Reading the interface between a nanobody and GldD

The surface this nanobody covers is a stretch of beta strands with a helix and loops alongside, where aromatic and aliphatic side chains sit among charged ones. It belongs to GldD, a gliding motility lipoprotein from Flavobacteriaceae. All structures and outcomes here are computational predictions, untested by experiment.

Target sequence: MKKIRFSIFIIPFIFLYACTDDVLPKPKAFLRLEYPETLYQKVVSDCPYSFQVSQSSIVEFENNCWMKINYPKLKATIHITYRRVNNNLDEVLREVEKLTFEHTVKADGIGIGQPFENNEGKVYGKIINIEGDVASNLQFHATDSVKNVLYGTLYFDIKPNYDSIIPAIDYIEKDIKNLMESVEWK

Starting nanobody: QVQLVESGGGSVQAGGSLRLSCAASGNTSRIKRVGWFRQGPGKEREGVASILTRDGSTYYTDSVKGRFTISQDNAKNTIYLQMNSLKPEDTAMYFCAGSSFPLFPMLLEEDYAYWGRGTQVTVSS

Predicted complex (target, then binder):
Amino acid sequence: MKKIRFSIFIIPFIFLYACTDDVLPKPKAFLRLEYPETLYQKVVSDCPYSFQVSQSSIVEFENNCWMKINYPKLKATIHITYRRVNNNLDEVLREVEKLTFEHTVKADGIGIGQPFENNEGKVYGKIINIEGDVASNLQFHATDSVKNVLYGTLYFDIKPNYDSIIPAIDYIEKDIKNLMESVEWK
Amino acid sequence: QVQLVESGGGSVQAGGSLRLSCAASGNTSRIKRVGWFRQGPGKEREGVASILTRDGSTYYTDSVKGRFTISQDNAKNTIYLQMNSLKPEDTAMYFCAGSSFPLFPMLLEEDYAYWGRGTQVTVSS
Repeated sequence: MKKIRFSIFIIPFIFLYACTDDVLPKPKAFLRLEYPETLYQKVVSDCPYSFQVSQSSIVEFENNCWMKINYPKLKATIHITYRRVNNNLDEVLREVEKLTFEHTVKADGIGIGQPFENNEGKVYGKIINIEGDVASNLQFHATDSVKNVLYGTLYFDIKPNYDSIIPAIDYIEKDIKNLMESVEWK
Repeated sequence: QVQLVESGGGSVQAGGSLRLSCAASGNTSRIKRVGWFRQGPGKEREGVASILTRDGSTYYTDSVKGRFTISQDNAKNTIYLQMNSLKPEDTAMYFCAGSSFPLFPMLLEEDYAYWGRGTQVTVSS
């Protein structure tokens, strides 16, 4: 199993982008897509949080400030749940960790979670990459440590084999990192 | 719009078995998880079991593990709950529920958006 880390920038001209694709053969995937540099936009709502999402994604709002971030070309969706905590934050975070553990029971490998900490914005959380044929290969949470908890999972619409979706997982992980960096509590 | 209709409830002696069915119709592609919930006399409704429609992964509350089995028939848009070794404590109205969120929630009723009307299960001593 491999951790795939792409250098952040390939030369930014459209001509040079095409040449970059010719230099690095991509793994076979169920979707053979080029993965262009992502532009972001802020999600606007009445919910007690905001963050940025890919401009190429489609946001679907649900009840209770839950939402879906759809990637139609990748047949993937980030599902985000929101909970307002009333004096039971430790219980809620323990529930999140329990659900993450349950999703890893059949994993081929579990990356050590990538902690995130923004003291100025009061944003604390973790991103976990889970290798193998599991229910969700990317999971994350964000909290202000007081009253707000966001929990997110990446889910593919059709269960492909893990090796075929690694490039899409790596691509979407960059968007999840940007999402976490852009969280603002209202 | 999604509709869920339960069937298969009834009365049975302790130690017996029943199979509940949940038939889904309408925009069923929105349903990513189906759960069974139950409400006993004077009790709050609780989660029993759930299944992920994509790959059939299952989750059970501790009190039914080893006795109940949730399964699906995607060709018929139907979810089953096989209940074996039934106890009087299993007496309840059983509800089928659907969620468009596959992994969260698992067994919390507030996280399910679509609900059937329920089917009664009565287990006598």

Numbering runs sequentially along each chain, without an antibody scheme. At the start, the binder's CDR3 lies across the target's strands, CDR2 reaches the region from Tyr155 to Lys159, and CDR1 pairs with Glu60 and Glu62. Each trial makes one substitution in the working design, meaning the best binder so far, and is judged against it.

The first trial is Leu103Pro, in CDR3. Taken alone, this variant is predicted to bind far less tightly than the working design. The leucine packs against the target's His103, Ala135, Ser136 and Thr153, while the proline version has no reliable docked position. Proline shortens the side chain and restricts the backbone next to the binder's Pro102, and either effect could be responsible.

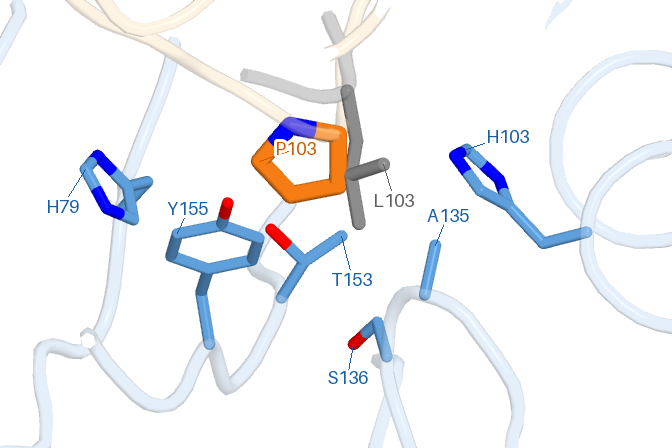
Leu103Pro, with the old side chain in gray, the new one in orange and target residues including His103, Ala135 and Thr153 in blue. Dashes in these pictures mark polar contacts in a single prediction; the text counts only contacts that most of the models share.

Under Phe101Leu, also in CDR3, predicted binding is far worse. The phenylalanine rests on the target's Glu62, Trp66, Met67, Lys68, His79 and Thr81, and with leucine the complex cannot be modelled confidently. Leucine is still hydrophobic, so the site probably needs the size or flatness of the ring too.

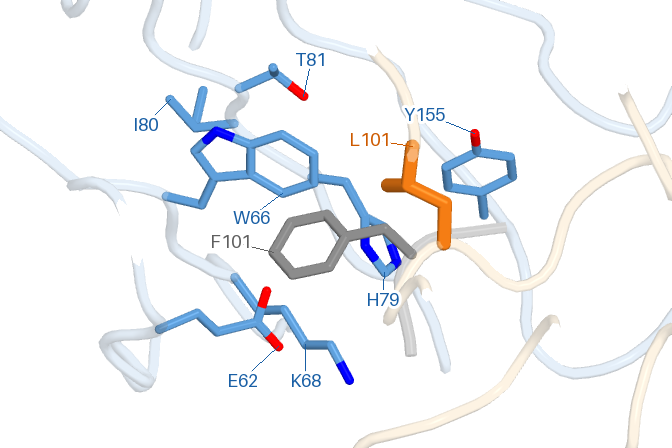
Phe101Leu beside the target's Trp66, Lys68, His79 and Thr81.

Provided Phe101Asn is present, the binder's hold is expected to loosen greatly. No dependable binding mode replaces the ring's contacts. A small polar amide seems ill suited to covering the target's Trp66 and its neighbors, and Phe101 stays.

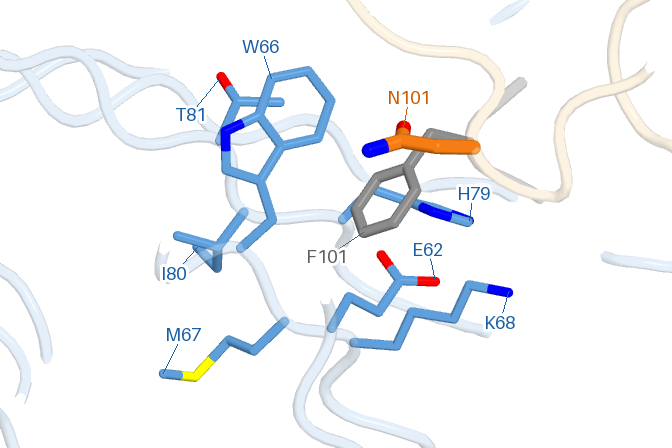
Phe101Asn with the target's Trp66, Met67, Lys68 and His79.

One position earlier in CDR3, the Ser100Gln variant is predicted to bind much more weakly. Serine hydrogen bonds to the target's Lys68, whereas the glutamine version finds no convincing placement. Glutamine can also accept a hydrogen bond, so its extra length is a plausible problem.

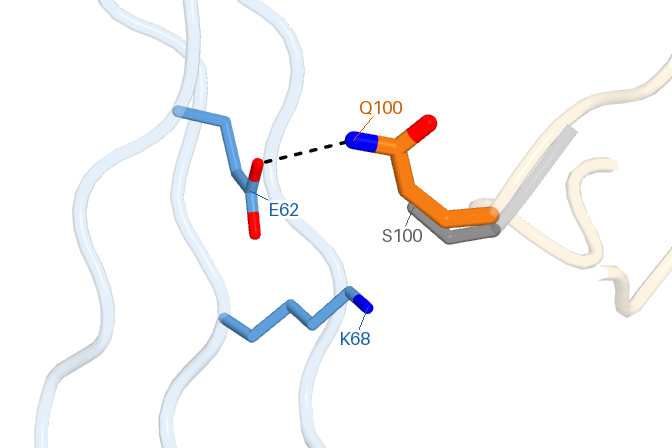
Ser100Gln near the target's Glu62 and Lys68.

With Ser100His, modelled binding is again far worse. The serine's bond to the target's Lys68 gives way to an uncertain complex. A ring may simply be too bulky where a short hydroxyl fits, and the serine remains.

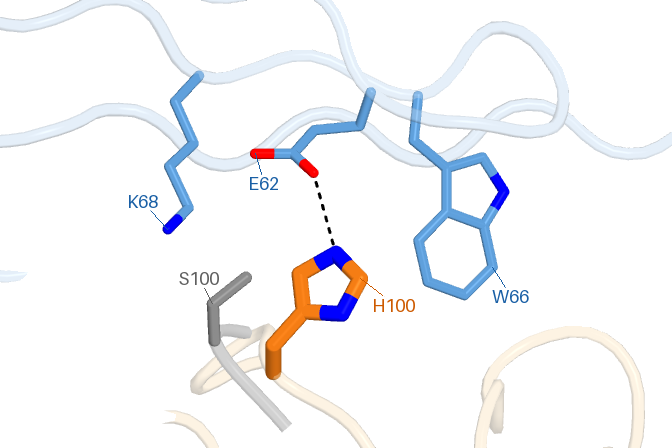
Ser100His alongside the target's Glu62, Trp66 and Lys68.

Given Phe104Met in CDR3, the binder's hold is predicted to tighten. Phenylalanine packs on the target's Thr81, Leu99 and Tyr151. Methionine keeps Thr81 and Tyr151 and trades Leu99 for Trp66. A flexible hydrophobic chain may settle between these residues more easily than a rigid ring. Met104 joins the working design.

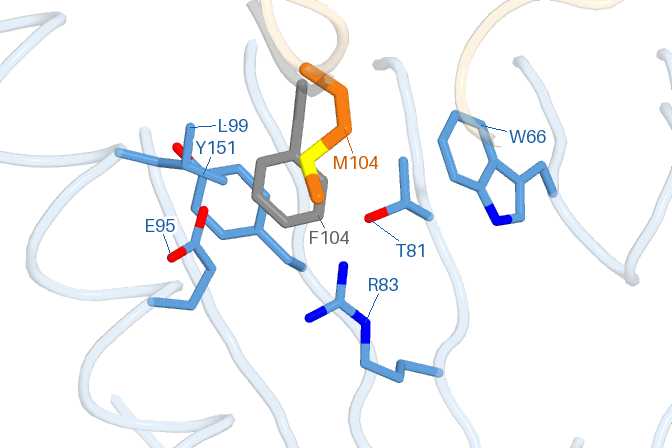
Phe104Met among the target's Trp66, Thr81, Leu99 and Tyr151.

On its own, Lys32Tyr in CDR1 gives a variant predicted to bind less tightly than the working design. The lysine has no consistent target contact, while tyrosine packs on the target's His79 and Tyr155, and the binder's Leu103 picks up Tyr151. However, the binder's Arg30 loses its salt bridge to Glu62, and its Arg54 loses a hydrogen bond to Tyr155 and packing on Ile158. Those losses apparently outweigh the gains, so the substitution is set aside.

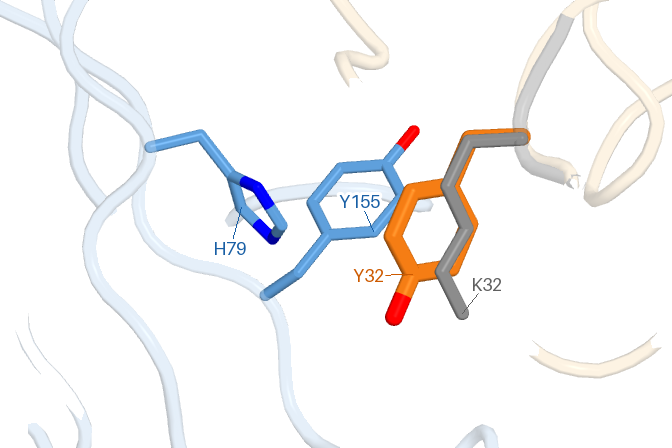
Lys32Tyr by the target's His79 and Tyr155, with the old binder laid onto the new pose.

Under Arg54Glu, in CDR2, computed binding is far worse. Arginine packs along the target's Tyr155, Ile158 and Lys159 and hydrogen bonds to Tyr155 and the backbone of Phe156. The glutamate version cannot be placed with confidence. Despite the nearby lysine, an acid likely fails because it lacks arginine's reach and cannot donate hydrogen bonds to backbone carbonyls.

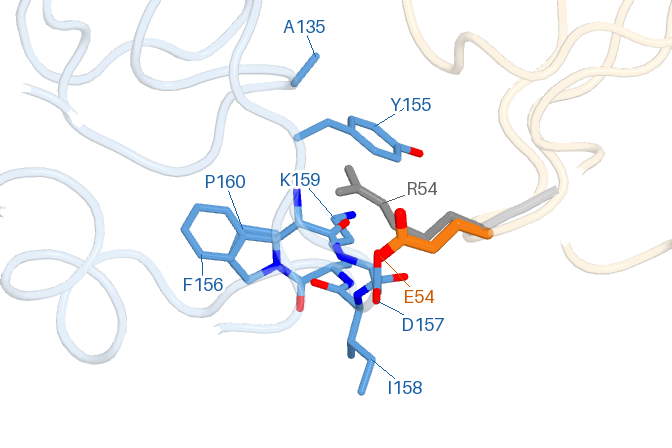
Arg54Glu laid onto the earlier design's pose, near the target's Tyr155, Phe156, Ile158 and Lys159.

With Leu103Pro made on the design carrying Met104, the hold is expected to loosen sharply. Leucine here touches the target's Tyr155 as well as His103, Ala135, Ser136 and Thr153, and proline again leaves the docking unresolved. Changing the neighboring residue does not appear to make proline acceptable.

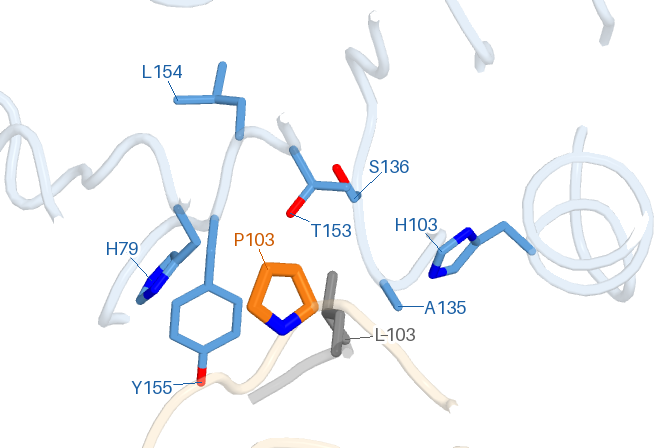
Leu103Pro with the target's His103, Ala135, Ser136, Thr153 and Tyr155.

Farther along CDR3, the Leu108Arg variant is predicted to bind more tightly than the working design. Leucine makes no lasting contact, but arginine forms a salt bridge with Glu95 on the target's helix. It also comes close to the target's like-charged Arg83, a cost the new pairing seems to cover. Arg108 is carried forward.

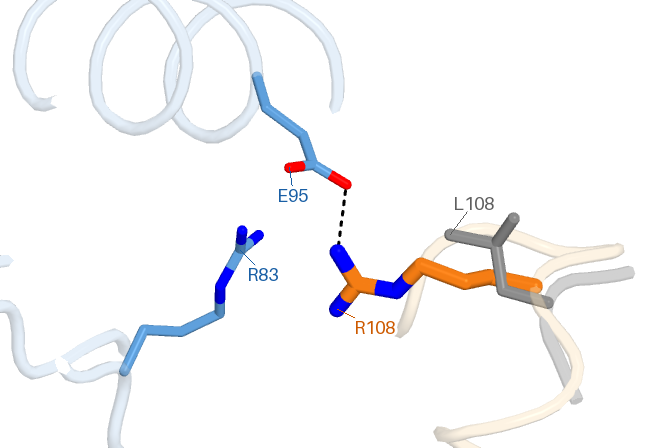
Leu108Arg near the target's Arg83 and Glu95.

Under Met104Glu, predicted binding is worse. Methionine now packs on the target's Trp66 and Thr81, and glutamate touches both plus Tyr151, so lost contacts do not explain the result. More likely, a carboxylate pays for shedding water in a largely nonpolar site. Met104 is retained.

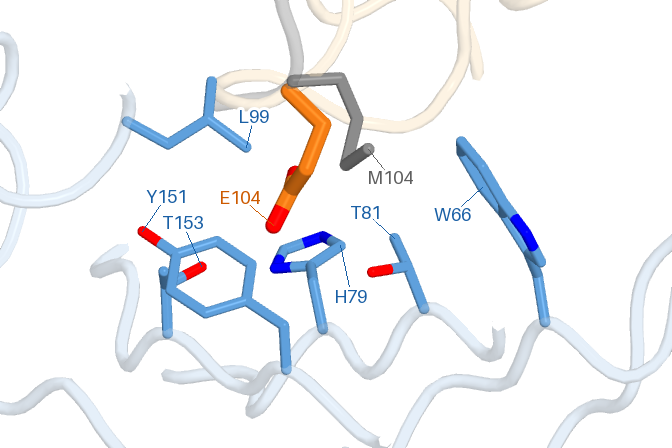
Met104Glu beside the target's Trp66, Thr81 and Tyr151.

Provided Phe101Ile is present, the modelled hold loosens greatly. Phenylalanine's broad contact around the target's Trp66, Lys68 and His79 is replaced by no trustworthy arrangement. Together with leucine and asparagine, this suggests that smaller side chains cannot stand in for the ring, whether greasy or polar.

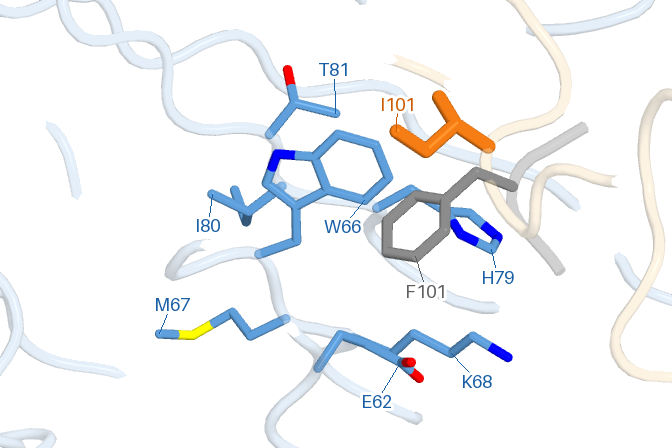
Phe101Ile against the target's Trp66, Met67, Lys68 and His79.

By itself, the Ser100Tyr variant is expected to bind far less tightly than the working design. Serine still bonds to the target's Lys68, while the tyrosine variant has no well-defined docking. Tyrosine offers a hydroxyl, but at the end of a large ring. Like glutamine and histidine, it probably needs more room than this position has.

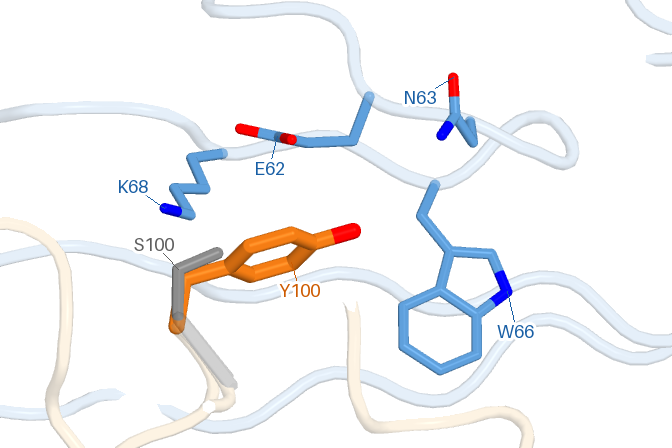
Ser100Tyr laid onto the earlier design's pose, by the target's Glu62, Trp66 and Lys68.

With Pro102Arg in CDR3, binding is computed to be much worse. Proline packs on the target's His79 and Tyr155, and arginine yields no credible complex. The substitution puts a long, charged chain against those rings and frees the loop's backbone, and this trial cannot separate the two effects.

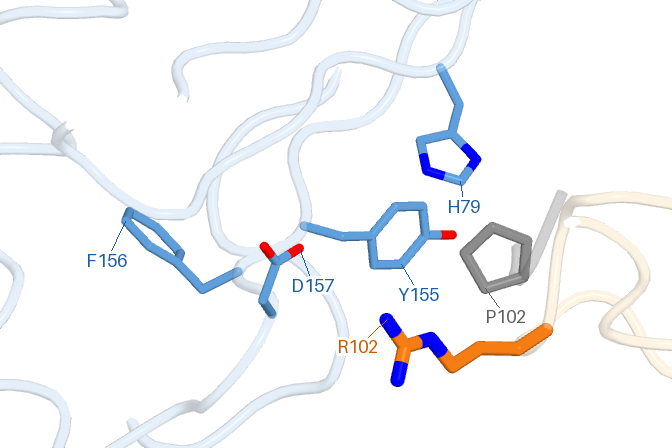
Pro102Arg next to the target's His79 and Tyr155.

Given Asp55Thr in CDR2, the binder's hold is expected to tighten. Aspartate packs on the target's Lys159, whereas threonine only grazes Glu102 and Ala135. The larger changes are elsewhere. The binder's Arg33 gains a salt bridge to Glu102, its Leu52 packs on that same glutamate, and its Lys32 meets Tyr155. Meanwhile its Arg54 gives up the Tyr155 hydrogen bond and Ile158 packing, and its Phe101 leaves Thr81. Removing a negative charge may let the binder settle toward the acidic helix. Thr55 enters the working design.

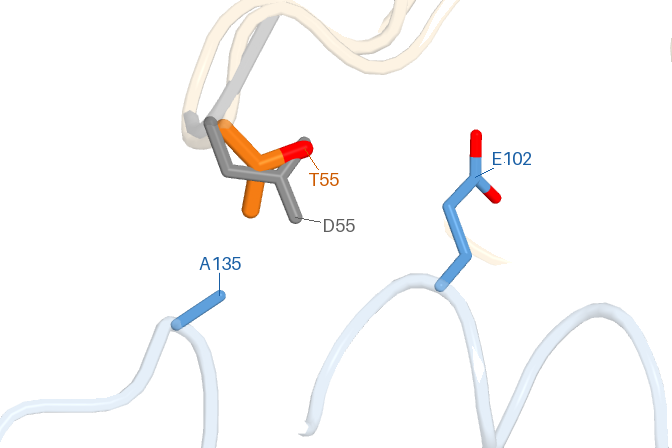
Asp55Thr near the target's Glu102 and Ala135, with the old binder laid onto the new pose.

Taken alone, the CDR3 variant Pro105Arg is predicted to bind far less tightly. Proline packs on the target's Trp66 and Glu95, while arginine forms a salt bridge with Glu95 and approaches the positive Arg83. The binder's Leu103 gains Ala135 and Ser136, but its Leu52 loses Glu102 and His103, and its Arg54 loses Ala135. The proline probably shapes the loop in a way that a salt bridge cannot make up for, so it stays.

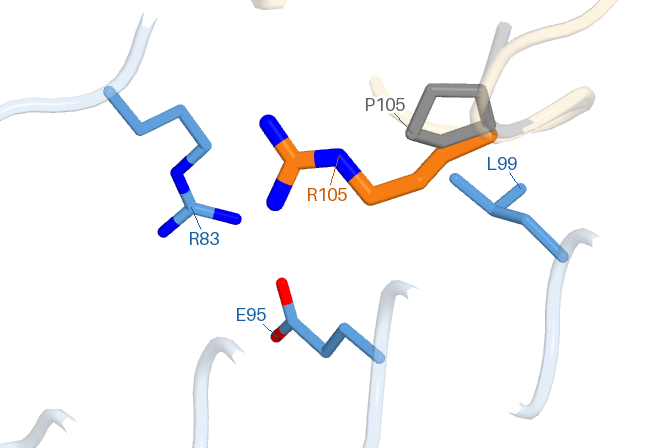
Pro105Arg by the target's Arg83, Glu95 and Leu99, with the old binder laid onto the new pose.

Under Met106Arg, next door in CDR3, predicted binding is better. Methionine only brushes the target's Leu99 and Glu102, while arginine packs on Leu99. Its long stem can cover a hydrophobic residue, and its charge may suit this glutamate-rich helix, although no salt bridge appears in this trial. Arg106 is kept.

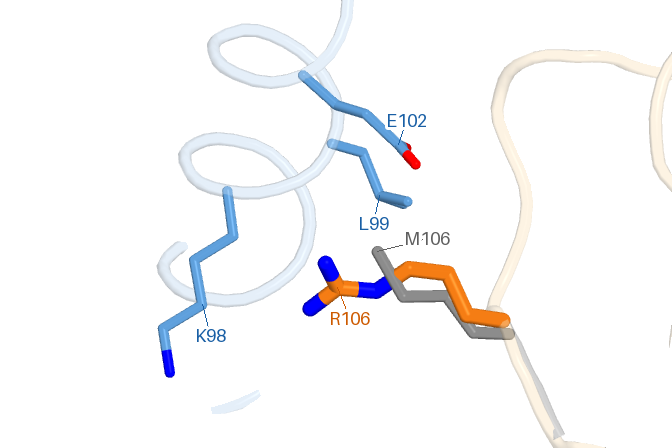
Met106Arg alongside the target's Lys98, Leu99 and Glu102.

With Lys32Tyr made on this working design, the hold is expected to tighten. Lysine packs on the target's Tyr155, and tyrosine extends that to His79. The binder's Arg30 gains a salt bridge to Asp157 and moves away from the like-charged Lys68, and its Pro102 gains Thr153, though its Arg54 loses Lys159. The Arg54 contacts that tyrosine cost earlier were already given up with Asp55Thr, which may explain the reversal, but Arg108 and Arg106 have also arrived since. Tyr32 is adopted.

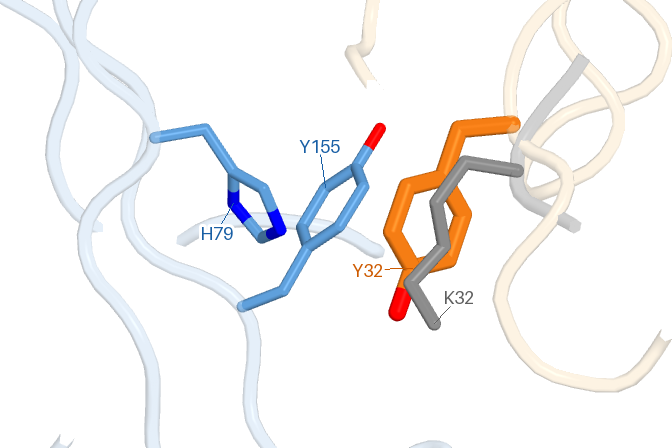
Lys32Tyr against the target's His79 and Tyr155.

The best design overall carries Lys32Tyr/Asp55Thr/Phe104Met/Met106Arg/Leu108Arg. It is predicted to bind far better than the starting nanobody, with a confidently modelled interface.

Final sequence: QVQLVESGGGSVQAGGSLRLSCAASGNTSRIYRVGWFRQGPGKEREGVASILTRTGSTYYTDSVKGRFTISQDNAKNTIYLQMNSLKPEDTAMYFCAGSSFPLMPRLREEDYAYWGRGTQVTVSS

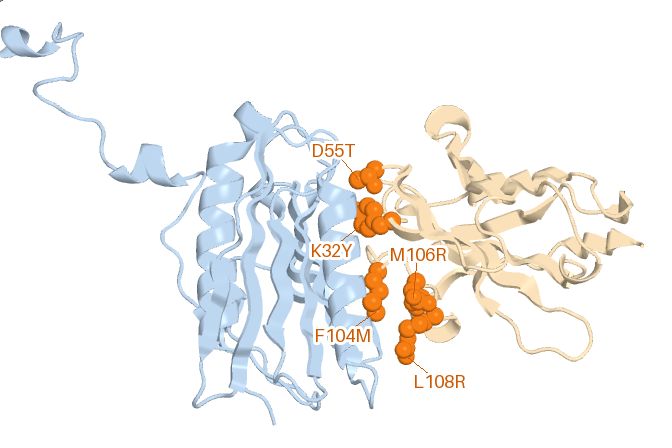
The whole final complex, with the target in pale blue, the binder in pale orange and side chains that differ from the start as orange spheres.

Some contacts have shifted along the way. In the final model, the binder's Arg106 forms a salt bridge with the target's Glu91, its Arg108 packs on Arg83 without the Glu95 bridge, and its Leu103 lies on Trp66. Individual pairings therefore deserve less trust than the general character of each site.

What the predictions favor on this target is a CDR3 core that fits the strands closely. The binder needs a small hydrogen-bonding serine at 100 for the target's Lys68, a phenylalanine ring at 101 over Trp66 and His79, prolines at 102 and 105, leucine rather than proline at 103, and a flexible, uncharged methionine at 104. Around that core, the predictions favor arginine at 54 for the target's backbone near Phe156, neutral threonine at 55, and arginines at 106 and 108 toward the helix side. Tyrosine at 32 suits the target's His79 and Tyr155, but only in the later background. The predictions disfavor bulk at 100, smaller side chains at 101, acids at 54, 55 and 104, and arginine in place of either proline, even where it offers a new salt bridge.